The antibody Fv in this study covered a patch of VacJ from Marinilabiliales built from short helices and loops, where aromatic side chains lay among acidic ones.

The target sequence: MLNTINRDALIIIPKQPLLDWVNYIYPEAPVTMESLGKHDHGNVYLIPETDHPDDALNYLRKNMELYFETELFDWCTDDKLWPKPLTWELFERWFDYSIQSVVVDMAKGPIMKDEY

The starting VH and VL: VH: EVQLVESGGGLVQPGGSLRLSCAASGFTLKNYHIHWVRQAPGKGLEWVAYILSRTGVTSYADSVKGRFTISADTSKNTAYLQMNSLRAEDTAVYYCARGLPTTNGGRPRYHAFDFAYWGQGTLVTVSS VL: DIQMTQSPSSLSASVGDRVTITCRASQSISNALAWYQQKPGKAPKLLIYSASILQSGVPSRFSGSRSGTDFTLTISSLQPEDFATYYCQQAYKTPTTFGQGTKVEIK

This is the structural model for those sequences.
Amino acid sequence: MLNTINRDALIIIPKQPLLDWVNYIYPEAPVTMESLGKHDHGNVYLIPETDHPDDALNYLRKNMELYFETELFDWCTDDKLWPKPLTWELFERWFDYSIQSVVVDMAKGPIMKDEY
Amino acid sequence: EVQLVESGGGLVQPGGSLRLSCAASGFTLKNYHIHWVRQAPGKGLEWVAYILSRTGVTSYADSVKGRFTISADTSKNTAYLQMNSLRAEDTAVYYCARGLPTTNGGRPRYHAFDFAYWGQGTLVTVSS
Amino acid sequence: DIQMTQSPSSLSASVGDRVTITCRASQSISNALAWYQQKPGKAPKLLIYSASILQSGVPSRFSGSRSGTDFTLTISSLQPEDFATYYCQQAYKTPTTFGQGTKVEIK
């Protein structure tokens, strides 16, 4: 174990309701849970490190709209097509998530951040 | 091959009306955002409206709300822009345009506002 | 509405020069910025989307970058066919909006 970092890893994975929505708005390229693939079917977000697991979940709940919007924009850039309102109940129906408190940087060299 | 062909431009007096057409080929129009973007002579680009026929969702720029109506006839694979109460500032070349499907980490991503495909444009002149 | 401020409004350069055009958004638009090239009498052509991704068929001398709300189009070695007007566009939300354009003239 070379280096831990001062971040938690938030992992967000689509569930069937999100895929149903994507397939409704863009039927030309339908997706299934299987078509997402075995190894790369979720996004990883580095979030501020917290001391307690309850604090990590509270962080997500407090910032839920940001992450929900980021996920929706990743699939469709037209926010008039997004579900409304964006609630915690809807988020939990559309996504699985996990928060990992130990993140180890196994690569040599510094982490690079590119702004898009 | 994706193509968009505009028609229906011409000379009209202030307060008049015109209907523009955007004939699409090489894709099913109802499944994509179809936009109108205009350019006044010697000026920049201004987005006007879009329709996503499959859902019925439309959106308009404030400068045209209440005067312009975007629609589509999916059986003809054609979108329309009905322009009423025309003003001199509506004088422009009108383009229709379509978004870009791409991938993001192996997942499809629909870029509704990245205009990868454009028609040739049709000129609308509003003049006394 | 999101205002896109583009600079310069025009520039003159020689073949082989490195050309840089900038665009600033009035608020955060994430990476949702596109660049277009337009030649007289023609429709715009998409060059770059998502701030830095080159559209298929666009020469590699074109590149895009982002720093916060500041976006840059770079032509690394200007060619005679690059004489055109260039527009940025925020593709983040409706109404989608364009910069006022930059006319690039070859000396």

All structures and outcomes here were computed, and none was checked by experiment. Numbering runs sequentially along each chain. Binder residues are marked VH or VL, and unmarked residues belong to the target. Each design was compared with the baseline, the best design up to that point.

## CDR-H3 and CDR-L3

We began with VH R107K + VH F113Y + VL T94L. VH R107 had packed against L36 and W75, hydrogen-bonded to N43 and formed a salt bridge with D74. VH F113 had rested on D78, and VL T94 had grazed K80.

In predicted binding, the advantage went to the baseline. The variant could not be placed reliably on the target, so its contacts offered no explanation.

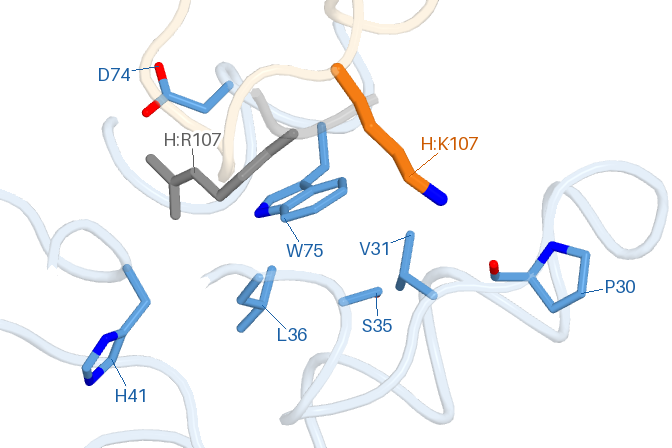
VH R107K is shown near L36, D74 and W75, with the old side chain gray, the new one orange and target residues blue. Only one of the repeated predictions is pictured each time, with dashes for its possible hydrogen bonds; the text goes by what most predictions agree on, which may be fewer bonds.

## Proline and arginine in CDR-H3

Next came VH P101V + VH R109I. The proline had touched Y26, while the arginine had lain across F73, D74 and W75, bonding to the backbone of the first two.

All told, the variant was predicted to bind about as well, and the baseline stayed. The valine found no lasting contact, and the isoleucine only brushed D74 and W75. The arginine's many contacts were apparently dispensable.

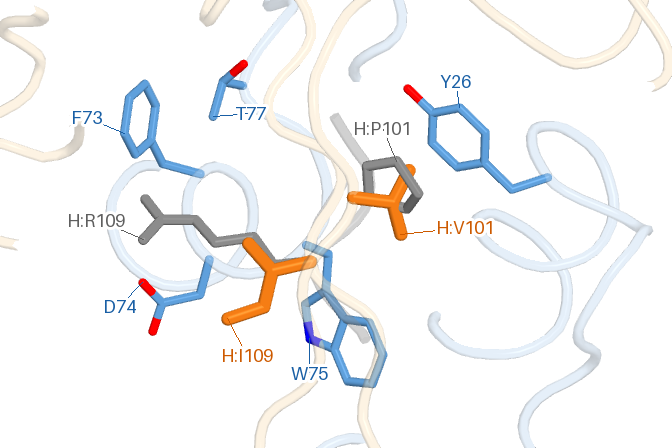
VH R109I and VH P101V are shown with Y26, F73, D74 and W75.

## VH positions 101 and 105

VH P101V + VH G105R repeated the proline edit beside Y26 and replaced a glycine that had scarcely reached D40.

This left the Fv a far stronger binder in the predictions, and it became the baseline. VH R105 formed a salt bridge with D40 and hydrogen-bonded to N43 and the G42 backbone. The valine again lacked steady contact, so arginine's fit to this acidic loop was the likely cause, though it was never tested alone.

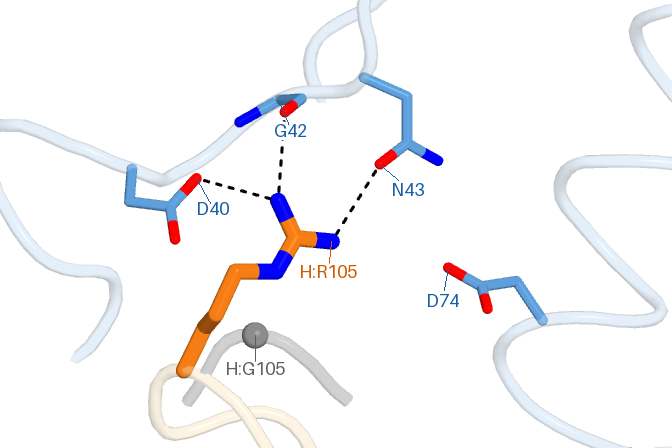
VH G105R is shown with D40, G42 and N43.

## Neighbors in CDR-H3

In VH R109I + VH Y110I, the arginine had covered F73 through W75. The tyrosine had packed against V22 and Y26, bonded to the Y26 backbone, and paired its own backbone with W75 and T77.

The variant was predicted to enhance affinity, and both edits were carried forward. VH I110 kept the backbone pairing and nestled against I25, Y26 and C76, while VH I109 made only glancing contact. Since VH R109I had earlier featured in a tie, the compact hydrophobic fit at VH 110 seemed the likelier contributor.

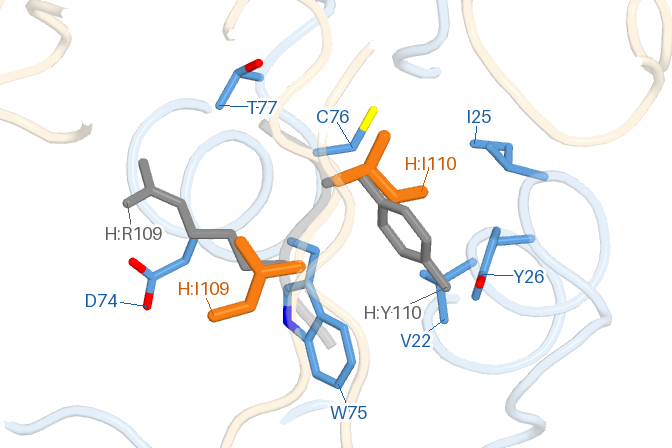
VH Y110I and VH R109I are shown with I25, Y26, W75, C76 and T77.

## CDR-H2 and CDR-H3

We then tried VH R54M + VH A112V. The arginine had lain along Y24, I25 and P27, with a backbone hydrogen bond to Y24. The alanine had touched D78 and bonded through its backbone to T77.

Predicted recognition of the target was poorer than in the baseline. The methionine barely reached Y24 and P27, whereas the valine kept the alanine's contacts. Either the lost packing or the valine's extra bulk could have been responsible.

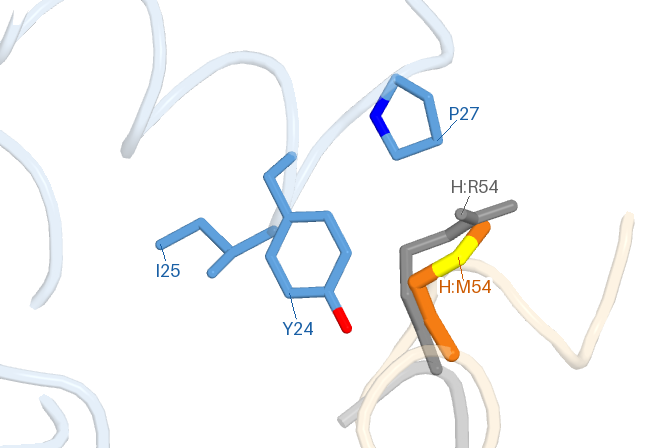
VH R54M is shown with Y24, I25 and P27.

## Either side of Y26

VH Y32L + VH I110R replaced a CDR-H1 tyrosine that had packed and hydrogen-bonded with Y26 and E28, and the isoleucine against I25, Y26 and C76.

The modeled complex suggested much looser binding, so neither edit was kept. The leucine retained only Y26 packing. The arginine preserved the backbone pairing but traded packing on I25 for a bond to its backbone. A charge in this hydrophobic spot may have been costly.

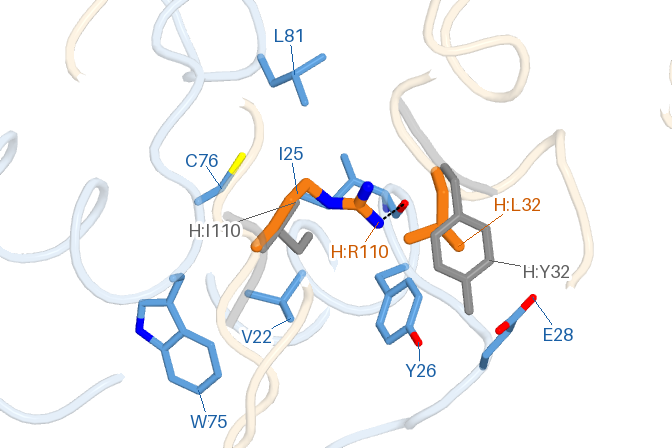
VH I110R and VH Y32L are shown with I25, Y26, E28 and C76.

## VH positions 54, 110 and 113

VH R54K + VH I110F + VH F113Y altered the residues touching Y24, I25 and P27; I25, Y26 and C76; and D78, respectively.

Here the baseline held a large predicted advantage. The lysine contacted only I25, and VH Y113 added a hydrogen bond to D78. VH F110 lost I25 and C76, while VH Y32 and VH V101 lost Y26. The ring may have fitted poorly and disturbed its neighbors.

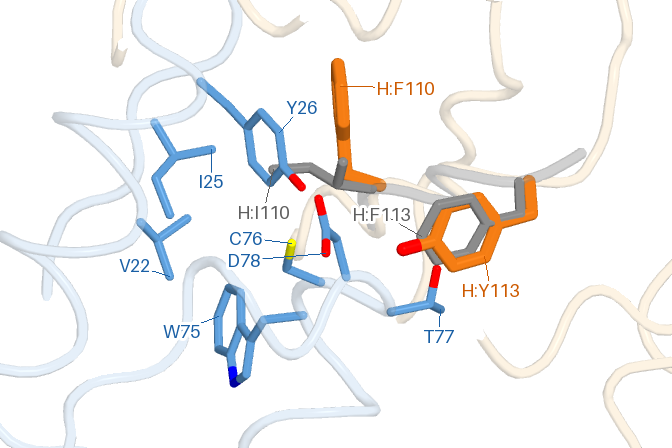
VH I110F and VH F113Y are shown with I25, Y26, C76 and D78.

## Across the heavy-chain CDRs

In VH Y32N + VH L52M + VH H111K, the tyrosine had engaged Y26 and E28, the leucine had touched L81, and the histidine had skimmed T77.

Overall, predicted binding was little different, and the baseline stood. The asparagine hardly touched its partners, the methionine shifted to I25, and the lysine remained peripheral. VH N31 picked up Y26, perhaps compensating for the missing ring.

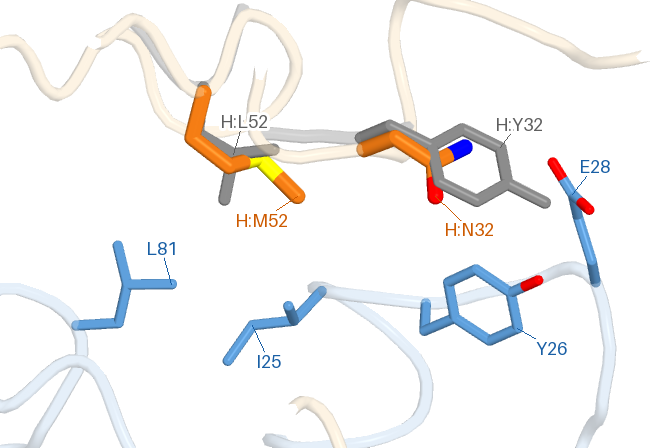
VH Y32N and VH L52M are shown with I25, Y26, E28 and L81.

## Two tyrosines and an arginine

VH Y32F + VH R54G + VL Y92D changed the partners of Y26 and E28; Y24, I25 and P27; and F73, respectively.

These edits left an about equally good predicted binder and were not retained. The phenylalanine kept only Y26, and the glycine and aspartate barely met the target. Such tolerance suggested that losing VH R54 did not by itself explain the earlier setbacks.

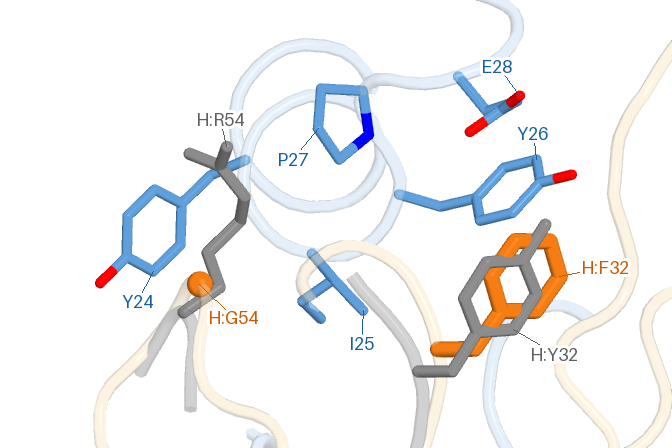
VH Y32F and VH R54G are shown with Y24, Y26, P27 and E28.

## CDR-H2 and CDR-L1

With VH T55E + VL A32S, we moved to a threonine resting on L81 and an alanine just reaching F73.

The variant was predicted to preserve affinity, leaving the baseline in place. The glutamate added packing on Y24 while VH R54 lost its hold there, possibly an even trade. The serine stayed marginal.

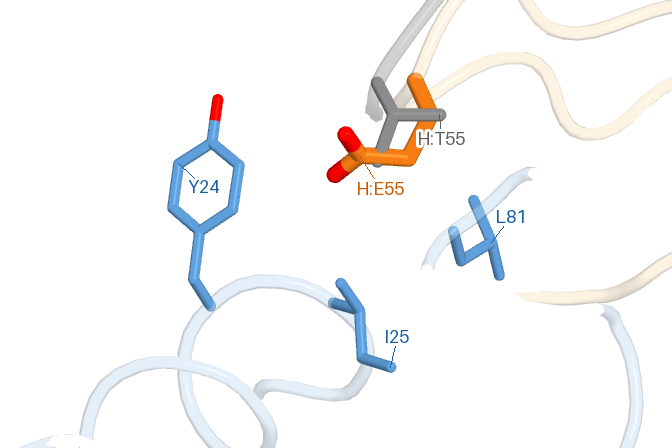
VH T55E is shown with Y24, I25 and L81.

## Facing D78 and K80

VH H33K + VL T94L replaced a histidine that had packed and hydrogen-bonded with D78, and a threonine lightly touching K80.

Modeled recognition was far poorer than in the baseline. The lysine formed a salt bridge with D78 but lost the packing, the leucine had no stable contact, and VH R54 slipped off Y24 and I25. Charge pairing perhaps could not replace the ring's fit, although VL T94L had now appeared in two weaker designs.

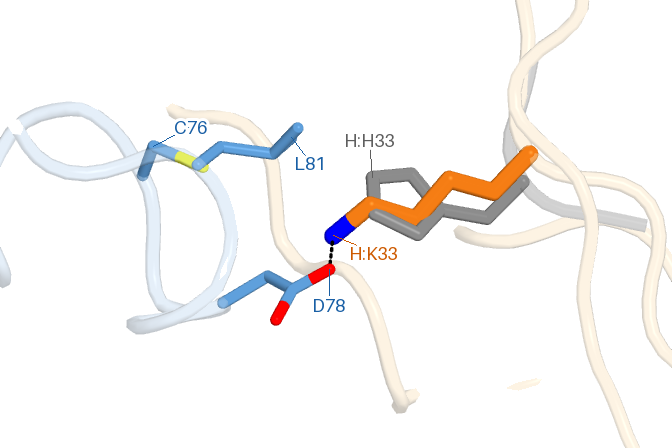
VH H33K is shown with C76, D78 and L81.

## The rim of the interface

In VH S59T + VL N31I + VL A91V, the serine had touched K80, the asparagine had lacked a regular partner, and the alanine had grazed T77.

The model suggested essentially unchanged binding, so the baseline remained. The threonine still met K80, the isoleucine stayed unengaged, and the valine brushed F73. These positions probably contributed little.

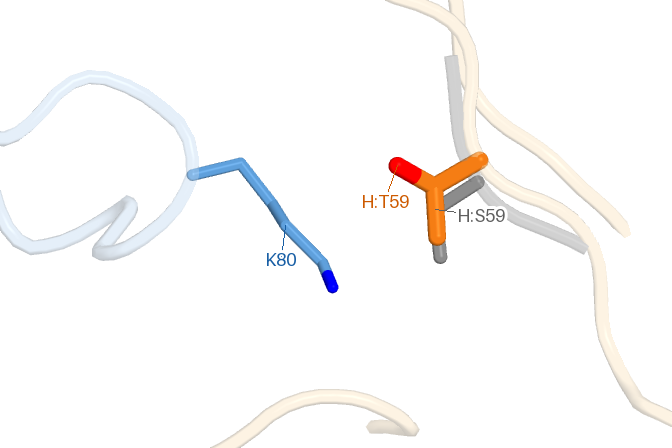
VH S59T is shown with K80.

## VH positions 52, 103 and 113

VH L52H + VH T103M + VH F113Y changed a leucine against L81, a threonine without steady contact, and the phenylalanine on D78.

The predicted advantage went to the variant, which became the baseline. The histidine spanned I25 and L81, the methionine reached A29, and the tyrosine hydrogen-bonded to D78. VL T94 also bonded to K80. These additions plausibly worked together, but none was isolated, and VH F113Y had also appeared in two weaker designs.

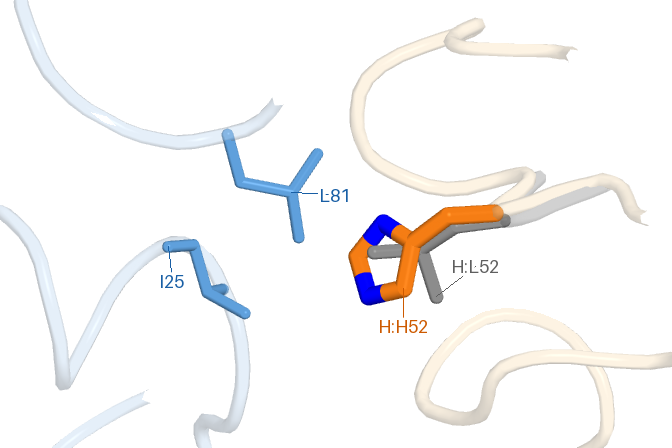
VH L52H is shown with I25 and L81.

## Histidine and proline

VH H33L + VH P108Y replaced the histidine bonded to D78 and a CDR-H3 proline packed against Y26 and V31.

Taken together, the edits were predicted to weaken binding greatly and were dropped. The leucine touched D78 without a hydrogen bond. The tyrosine added A29, but VH M103 lost that contact. An unsatisfied carboxylate or a less rigid loop could have explained the decline.

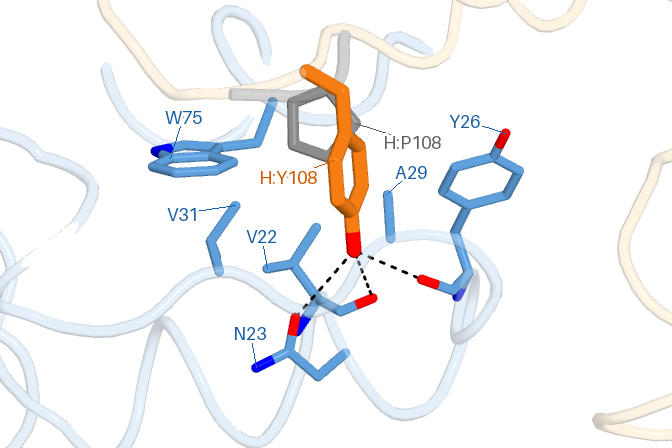
VH P108Y is shown with Y26, A29 and V31.

## What the target favored

The best design carried VH L52H + P101V + T103M + G105R + R109I + Y110I + F113Y, with VL unchanged. It was predicted to bind far better than the start, with a confidently modeled interface.

Its sequences: VH: EVQLVESGGGLVQPGGSLRLSCAASGFTLKNYHIHWVRQAPGKGLEWVAYIHSRTGVTSYADSVKGRFTISADTSKNTAYLQMNSLRAEDTAVYYCARGLVTMNRGRPIIHAYDFAYWGQGTLVTVSS VL: DIQMTQSPSSLSASVGDRVTITCRASQSISNALAWYQQKPGKAPKLLIYSASILQSGVPSRFSGSRSGTDFTLTISSLQPEDFATYYCQQAYKTPTTFGQGTKVEIK

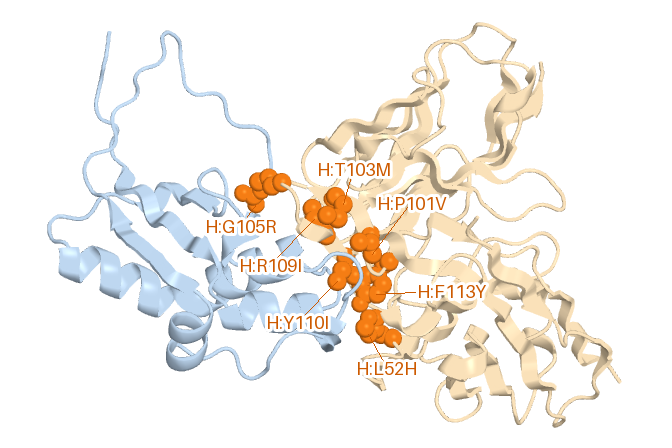
The whole final complex shows the target in pale blue, the binder in pale orange and the changed side chains as orange spheres.

The predictions favored an interface led by CDR-H3, with arginine at VH 105 facing D40, G42 and N43. At VH 110 they favored a compact, branched hydrophobic side chain against I25, Y26 and C76, with its backbone paired to W75 and T77. Around D78 they favored rings that donate hydrogen bonds: VH H33, VH Y50 and VH Y113. Packing from VH 52 onto I25 and L81, and from VH 103 onto A29, may have helped.

VH 32, 54 and 109 and the rim tolerated some substitutions. The predictions argued against aromatic or charged residues at VH 110 and against replacing VH H33, and counseled caution at VH R107, VH P108 and VL T94, though each warning rested on combined edits.